The target is a pyridoxamine 5'-phosphate oxidase N-terminal domain-containing protein from Actinomycetes.

Target sequence: MPAELSEQVRKRLQEPNFWYVATVTPDGAPHVTPMWVGLEDGLIVFNTSVGRIKEENLRNDARVHLSHADADDPYDRVQIFGRAVRLVEGAEAERGMDRLARKYLGLSGYPWLVEGEQRVHVLVEPERVRRIVGVEPFRPGVIPS

Starting minibinder: MKKKFSEEEARRLLRIALRGAPDLLEDMDGEDAEEIVEKALEYAMTLPADMSEEDVIGAIITKMYELEKEAKERKAASQ

Here is the predicted structure of the unmutated complex.
């Protein structure tokens, strides 16, 4: 069942933040790298290519974990547990890369497609979301406002 | 006479290339990744400085994917 994304979580996904995206290898090990992500019709998206570890992992196990923490406060973070529900190839995947490039690069589309790298646009359905806000240091006798 | 990029300029363009290809190097171990970055820097310094930045970034990205492929082939061959 898809989880609802709060406005605060949606905003963080819509901003050009780098998210750490985890997938599971066939042996059950985690694989984690930073990715461009986006939000499209309630689905979280990222883009990879055929033959990459993430792409191959998702063929075997659809579970995806996404995490982003504020650069100055690791306790201001979002964790999203989800599943890849679609892996899109071809021109549609290249259009997905264009949409991410508009957000992350400020360009009209992605200008650096490489021959031999076939793009894959991954659509992730969120199932659980955990949002933690920043925490001020505790001081005896003082309660943060 | 064609100018080449300084090391400082090449490092800037390489940093942009890495950000512009976020799945690049994700499959490489740290030693291979460091070697690829060093080779890509050397390659960038060979490029004519009158190329547009967009074209230089694309050339660097293409070179790094080639270096990745070569590194993967070397590991497969050393079984």
């Amino acid at each position: 069942m898809p989880a609802e994304l709060s406005e605060q979580v949606r905003k963080r996904l819509q901003e050009p933040n780098f998210w750490y995206v985890a997938t599971v290898t066939p042996d059950g090990a985690p694989h984690v790298t930073p990715m461009w992500v986006g939000l499209e019709d309630g689905l979280i998206v990222f883009n990879t290519s055929v033959g990459r570890i993430k792409e191959e992992n998702l063929r075997n196990d659809a579970r995806v974990h996404l995490s982003h923490a504020d650069a100055d406060d690791p306790y201001d973070r979002v964790q999203i547990f989800g599943r890849a529900v679609r892996l899109v190839e071809g021109a549609e995947a290249e259009r997905g890369m264009d949409r991410l490039a508009r957000k992350y690069l400020g360009l009209s589309g992605y200008p650096w497609l490489v021959e031999g790298e076939q793009r894959v646009h991954v659509l992730v359905e969120p199932e659980r979301v955990r949002r933690i806000v920043g925490v001020e240091p505790f001081r005896p006798g003082v309660i943060p406002s | 006479m064609k100018k080449k990029f300084s090391e400082e300029e090449a490092r800037r363009l390489l940093r942009i290339a890495l950000r512009g290809a976020p799945d690049l190097l994700e499959d490489m171990d740290g030693e291979d990744a460091e070697e690829i970055v060093e080779k890509a820097l050397e390659y960038a310094m060979t490029l004519p400085a009158d190329m547009s930045e967009e074209d230089v970034i694309g050339a660097i990205i293409t070179k790094m994917y080639e270096l990745e492929k070569e590194a993967k082939e070397r590991k497969a061959a050393s079984q």

All structures and binding outcomes described here are computed predictions, not measurements.

## Candidate 1: E54I/K72Y

In the binder's third helix, E54 rests against target P111 and W112, while K72 sits near the similarly charged target R52. Does binding survive E54I/K72Y intact?

Yes, and it is predicted to improve, so this candidate becomes the parent for subsequent mutations. I54 keeps the backbone hydrogen bond to target W112, and Y72 only grazes R52. Relief of charge repulsion or a less polar neighbour for W112 could help, but the two effects cannot be separated.

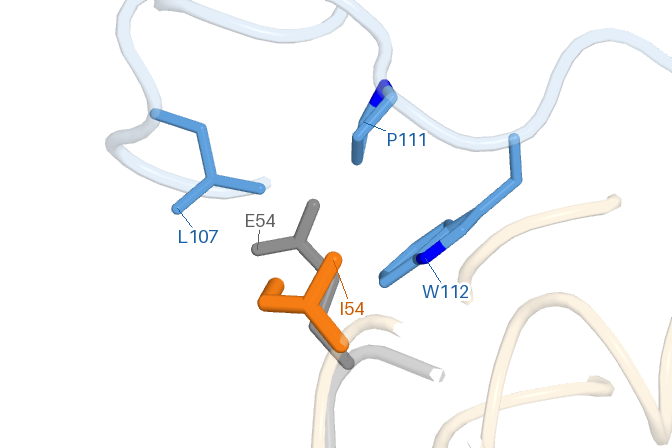
E54I beside target L107, P111 and W112, with the old side chain gray, the new one orange and target residues blue. Each close-up shows one of several predicted models, with close polar atoms joined by dashes; some don't hold up in repeat predictions, and the text doesn't count them.

## Candidate 2: G20V

G20, in the binder's first helix, makes a backbone hydrogen bond to target Y110. Does G20V retain, exceed or fall short of the parent's binding?

It roughly retains the predicted binding, and the parent stays. V20 keeps the bond and adds packing against target L105 and W112. A small hydrophobic side chain seems to fit, though its extra contacts bring no clear benefit.

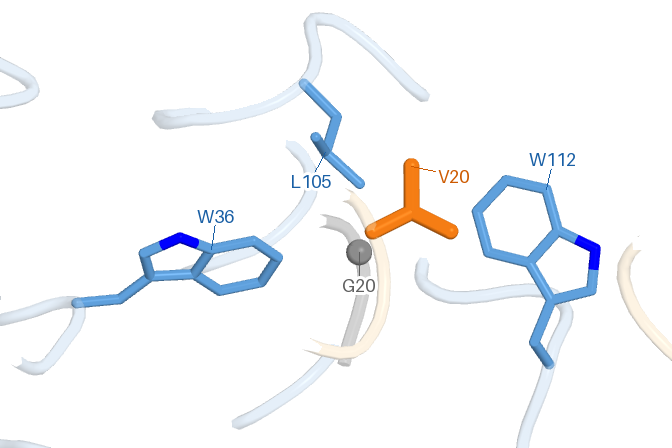
G20V with target W36, L105 and W112.

## Candidate 3: D23P/I54V

Binder loop residue D23 forms salt bridges with target R52 and R119 and hydrogen bonds with S49 and R52. Binder I54 has a backbone bond to target W112. If D23P/I54V were the only difference from the parent, would binding remain the same?

No, it is predicted to fall sharply. V54 preserves its bond, but P23 hardly reaches either arginine. Proline has neither a negative charge nor a backbone NH, which makes it the likelier cause.

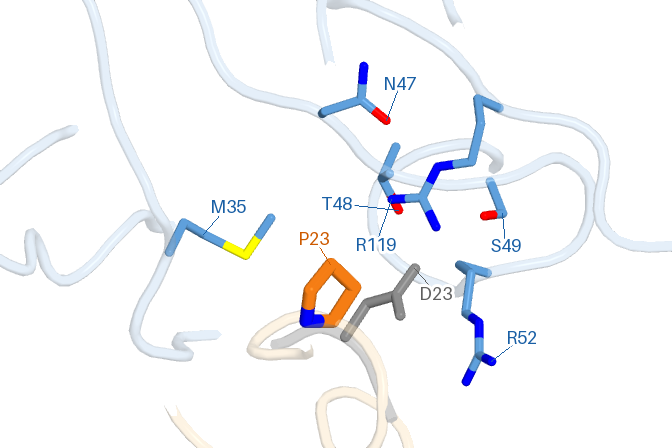
D23P among target residues including S49, R52 and R119.

## Candidate 4: P22L/D23V

In the binder loop, P22 lies against target W36, and D23 pairs with target R52 and R119. Is P22L/D23V a favourable change for binding?

No, the prediction is strongly unfavourable. L22 shifts to target F18, while V23 meets target W36 and M97 and makes a backbone bond to R119. These hydrophobic contacts probably cannot repay the loss of the aspartate's salt bridges.

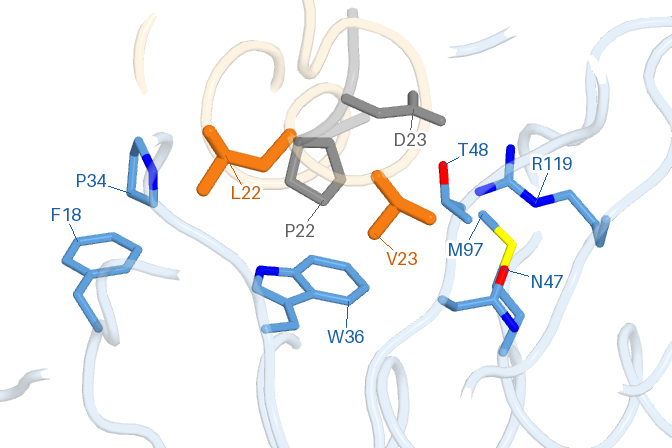
P22L/D23V near target F18, W36, M97 and R119.

## Candidate 5: D23H/I54T

Binder D23 engages target S49, R52 and R119, and binder I54 bonds to target W112. Does binding come through D23H/I54T intact?

No, modelled binding weakens greatly. T54 retains the backbone bond, but H23 trades the aspartate's network for a hydrogen bond to target E117. Histidine is polar but usually neutral, so it is plausibly a poor substitute for an acid beside arginines.

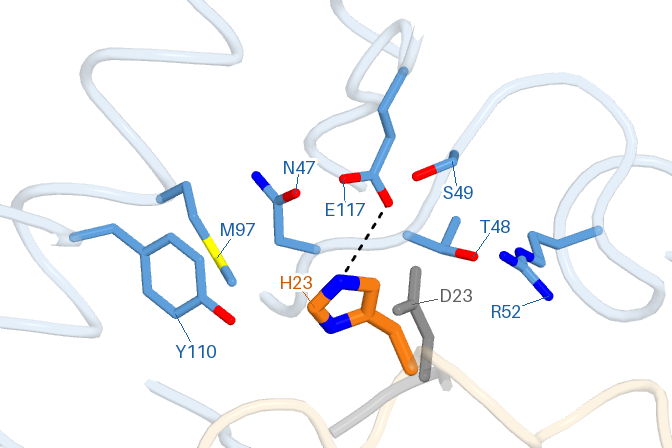
D23H with target S49, R52 and E117 among its neighbours.

## Candidate 6: E26K/D27Q

Further along the binder loop, E26 hydrogen-bonds to target T33 and leans on R52, while D27 bonds to target H31 and the I53 backbone. Does E26K/D27Q match, beat or trail the parent?

It trails far behind in predicted binding. K26 touches target T33 and P34 without the hydrogen bond, and Q27 keeps the I53 bond but loses H31. Removing two acids and adding a lysine probably also suits the positive surface around target R52 poorly.

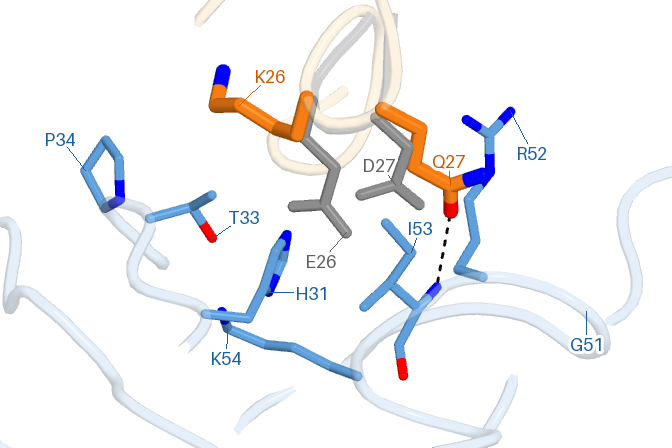
E26K/D27Q beside target H31, T33, P34, R52 and I53.

## Candidate 7: A21F/D27T

Binder loop residue A21 only brushes target Y110, whereas D27 bonds to target H31 and I53. With A21F/D27T as the only difference, would binding stay the same?

No, a large decrease is predicted. F21 reaches target E117, and T27 rests on target R52 with neither of the aspartate's hydrogen bonds. Those lost bonds may be responsible, although the bulky phenylalanine could also disturb the loop.

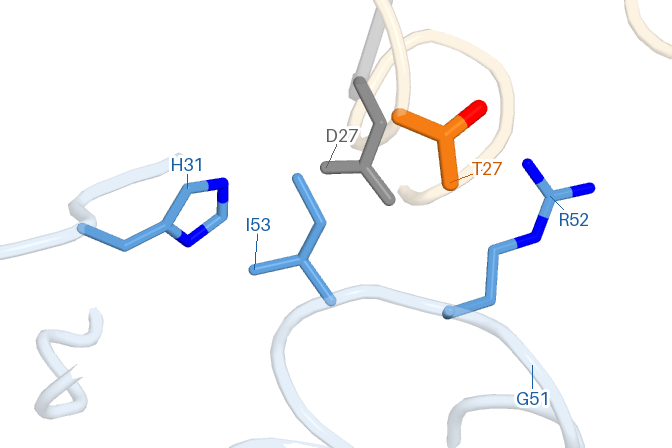
D27T with target H31, G51, R52 and I53.

## Candidate 8: G20Y/P22L

Where the binder's first helix gives way to the loop, G20 bonds to target Y110 and P22 contacts target W36. Would you call G20Y/P22L favourable?

It is computed to be very unfavourable. Y20 meets target L105 and L22 spreads over target F18, M35 and W36, but the Y110 bond disappears, and binder I54 and I57 lose their contacts with target W112. The added bulk may push the binder out of its seat.

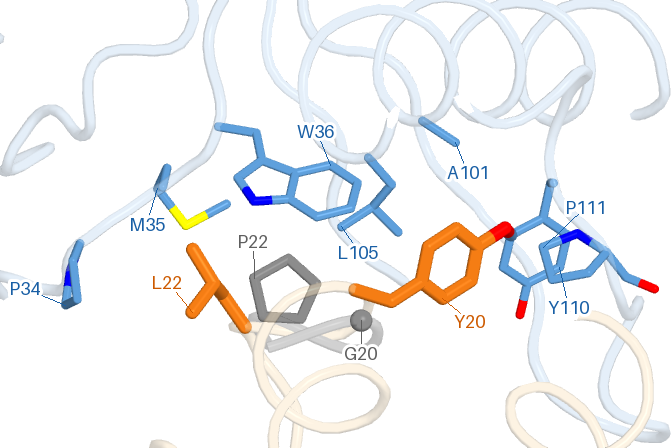
G20Y/P22L near target M35, W36, L105 and Y110.

## Candidate 9: I57V/E68L

On the binder's third helix, I57 presses against target W112 and E68 forms a salt bridge with target R52. Does binding survive I57V/E68L intact?

No, it is predicted to weaken. V57 still reaches W112, but L68 finds no stable partner, and the binder loop loses hydrogen bonds to target T33 and H31. The missing salt bridge is a plausible cause, though the shorter valine may contribute.

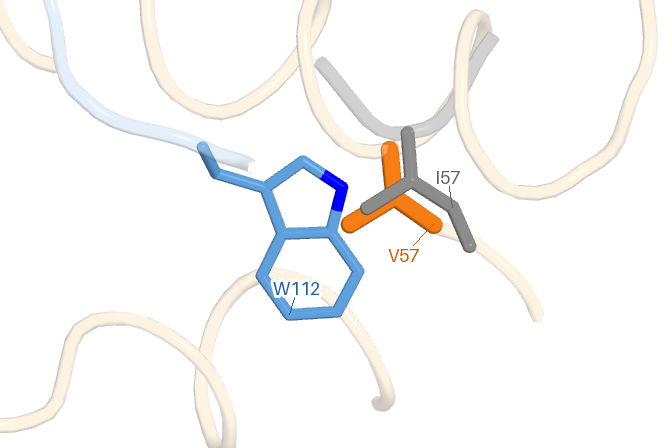
I57V next to target W112.

## Candidate 10: R19Y

R19, in the binder's first helix, makes only glancing contact with target F18 and W36. Does R19Y retain, exceed or fall short of the parent's binding?

It exceeds it in the prediction and becomes the new parent. Y19 nestles against target F18, W36, Y104 and L105, with a backbone hydrogen bond to W36 and another bond to the Y104 backbone. This lone mutation earns the credit, probably because its ring suits the largely aromatic patch while its hydroxyl offers a polar anchor.

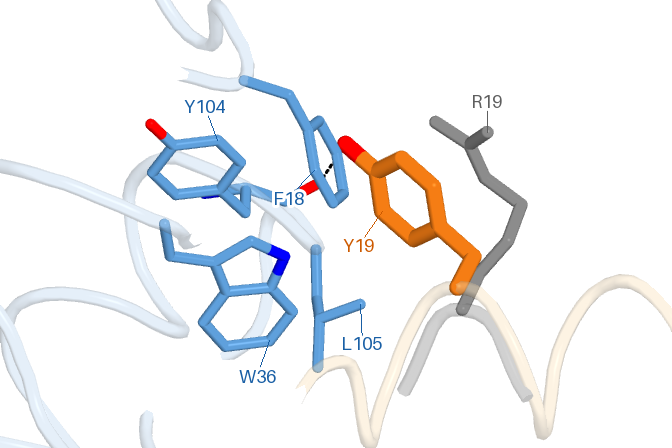
R19Y with target F18, W36, Y104 and L105.

## Candidate 11: I16P/L24F

Binder I16, in the first helix, scarcely touches target W112, and loop residue L24 just skims target R52. If only I16P/L24F set the candidate apart, would binding be unchanged?

No, predicted binding drops steeply. P16 has no lasting contact, F24 still only skims R52, and binder Y19 and E26 lose packing on target W36 and T33 respectively. Proline may distort the helix that positions Y19, so even a residue with little target contact could matter.

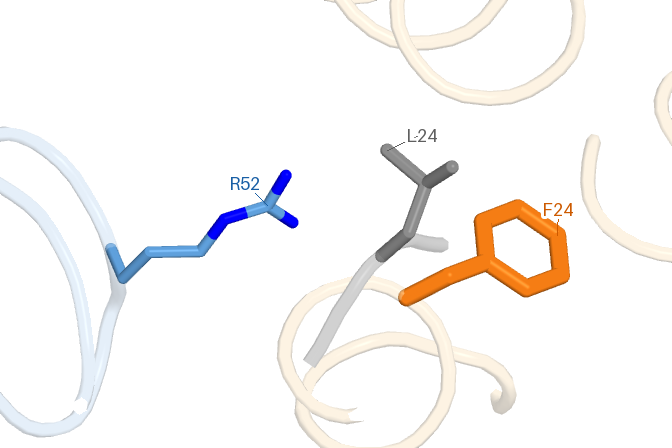
L24F beside target R52.

## Candidate 12: Y19T/D27I

Binder Y19 covers the target's aromatic patch, and binder D27 bonds to target H31 and I53. Is Y19T/D27I a favourable change?

No, it is predicted to be highly unfavourable. T19 keeps target F18 and the backbone bond to W36 but no longer reaches Y104 or L105. I27 loses the aspartate's bonds and hardly touches the target. Both sites probably share the blame.

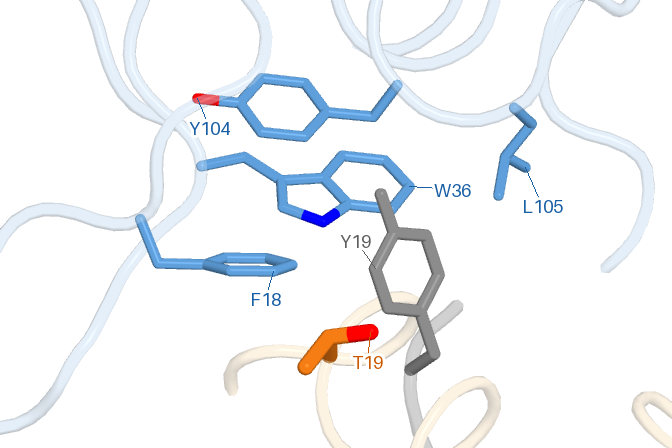
Y19T with target F18, W36, Y104 and L105.

## Candidate 13: L24Y/E26L

In the binder loop, L24 grazes target R52, while E26 rests on it and bonds to target T33. Does binding withstand L24Y/E26L?

No, it is expected to weaken severely. Y24 gains target P34, but L26 cannot make the side-chain hydrogen bond, and binder Y19 loses packing on target W36 and its hold on Y104. Changes in the loop seem able to unsettle the neighbouring helix's contacts.

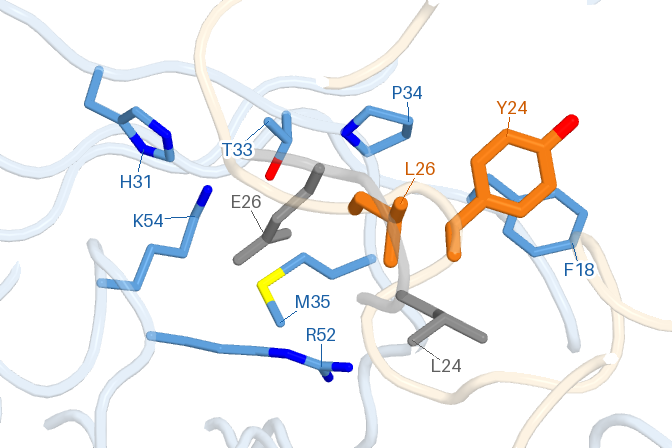
L24Y/E26L near target T33, P34 and R52.

## Candidate 14: E26D/D27M

Binder E26 bonds to target T33, and binder D27 to target H31 and I53. Does E26D/D27M equal, surpass or fall short of the parent?

It falls short in predicted binding. D26 moves to bonds with target H31, I53 and K54, while M27 lies against target G51 and R52. The shorter acid appears to take over part of D27's role while leaving T33 behind, which may explain why the loss is milder than in other candidates mutated at these positions.

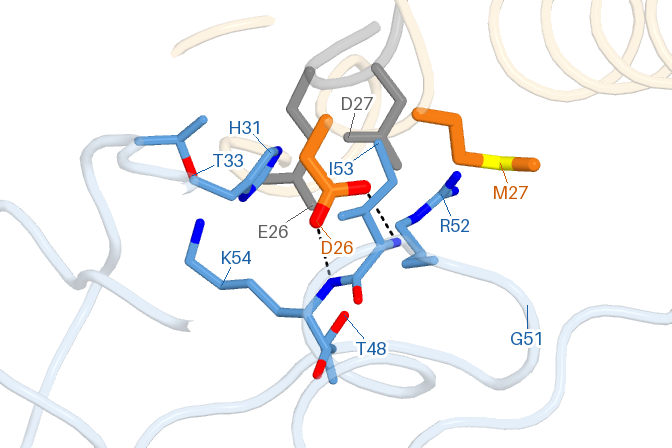
E26D/D27M among target H31, T33, G51, R52, I53 and K54.

## Candidate 15: D23E/Y72K

In the current parent, binder D23 forms a salt bridge with target R119 and sits near the negative target E117. Binder Y72 lightly touches target R52. Would binding remain the same with D23E/Y72K?

No, it is predicted to increase, and this candidate becomes the parent. E23 bridges both target arginines and hydrogen-bonds to S49 and R52, much as D23 does in the earlier parent, while also bonding to the S49 backbone. K72 restores the starting residue and its like charge near R52. Glutamate's longer reach is therefore the likelier benefit, although it is not tested alone.

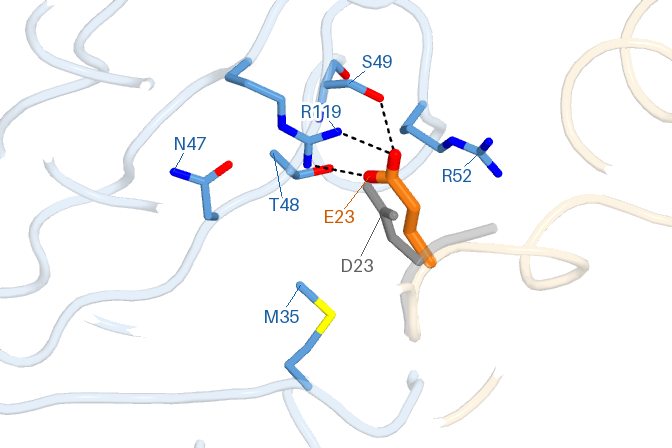
D23E with target T48, S49, R52 and R119.

## Candidate 16: G20I/E23Q

Binder G20 holds its backbone bond to target Y110, and binder E23 ties together target S49, R52 and R119. Could G20I/E23Q be called favourable?

No, the prediction is far worse. The binder cannot be placed reliably, so there are no contacts to explain the result. Losing the negative charge at 23 would fit earlier candidates, and isoleucine might crowd a site that tolerates valine.

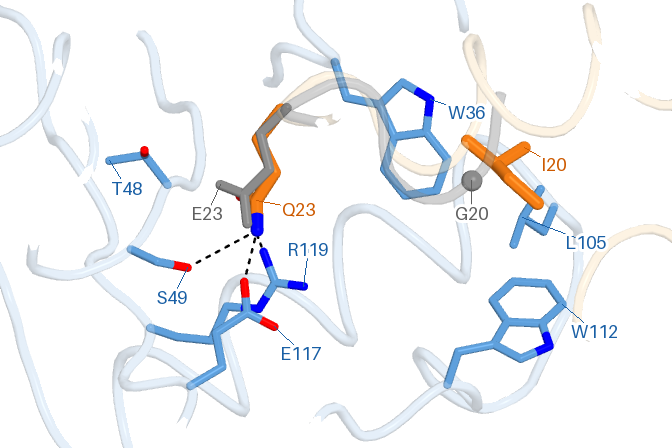
G20I/E23Q with target W36, S49, L105, W112 and R119.

## Candidate 17: L24D/E26H

Binder L24 lies at the fringe of target R52, and binder E26 contacts both R52 and target T33. Does binding survive L24D/E26H intact?

No, modelled binding is much weaker. D24 now touches T33, H26 makes no consistent contact, and binder Y19 slips off target Y104 and L105. An acid at 24 apparently cannot stand in for the one at 26, and losing leucine may itself alter the loop.

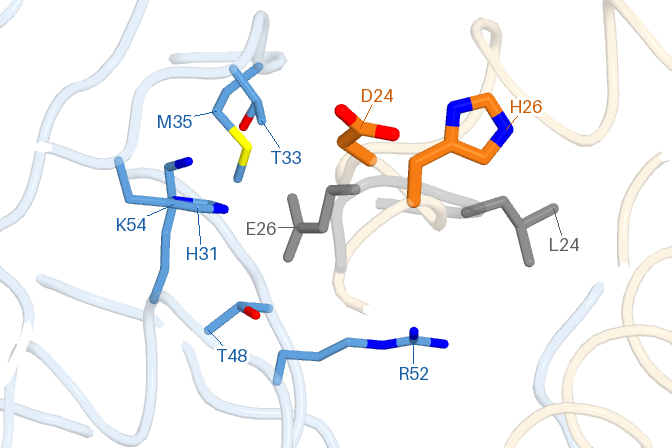
L24D/E26H near target H31, T33 and R52.

## Candidate 18: P22M/Y65M

Binder P22 sits against target F18 and W36, and Y65, on the binder's third helix, against target V114 and E117. Does P22M/Y65M retain, exceed or fall short of the parent's binding?

It is predicted to fall short. M65 keeps the same partners and M22 adds target P34 and M35, but binder E23 loses its bonds to target S49 and its salt bridge with R52. Proline's rigidity may help aim the adjacent acid, though the lost ring at 65 could also matter.

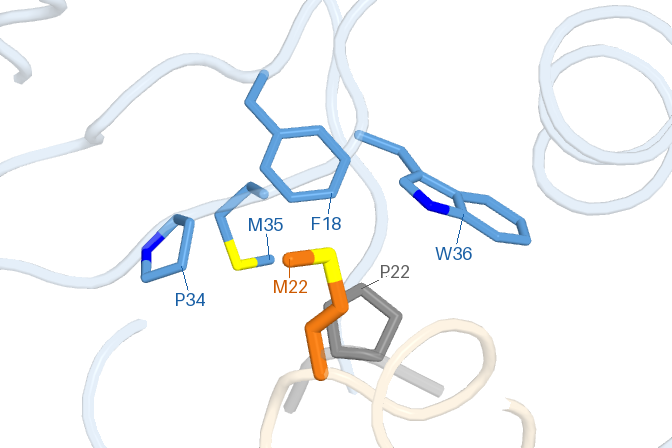
P22M with target F18, P34, M35 and W36.

## What this target wants

The best design is candidate 15, which carries R19Y/D23E/E54I and has lysine back at 72. It is predicted to bind far better than the starting design, with a confidently modelled interface.

Final sequence: MKKKFSEEEARRLLRIALYGAPELLEDMDGEDAEEIVEKALEYAMTLPADMSEIDVIGAIITKMYELEKEAKERKAASQ

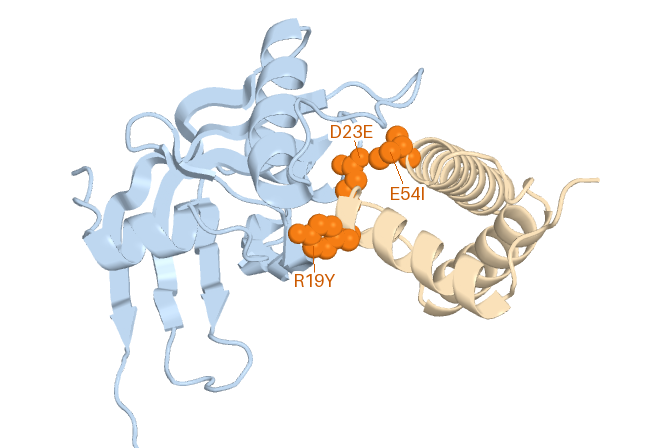
The final complex, with the target pale blue, the binder pale orange and side chains that differ from the start as orange spheres.

The predictions favour a tyrosine at binder position 19, against target F18, W36, Y104 and L105, followed by an acidic loop. In that loop, E23 pairs with target R52 and R119, E26 bonds to target T33, and D27 bonds to target H31 and I53. Between the tyrosine and the acids, glycine or valine suits position 20, and proline is the best-supported choice at 22.

On the binder's third helix, the favoured design places hydrophobic I54, I57 and I61 by target P111 and W112, and Y65 against target V114 and E117. Binder E68 and K69 add salt bridges to target R52 and E117 respectively.

The predictions argue against removing the loop acids or E68, putting proline inside the first helix, and adding bulk at positions 20 to 22 or 24, although these warnings all come from paired mutations. Extra hydrophobic contact repeatedly fails to pay when it comes at the expense of existing hydrogen bonds and salt bridges.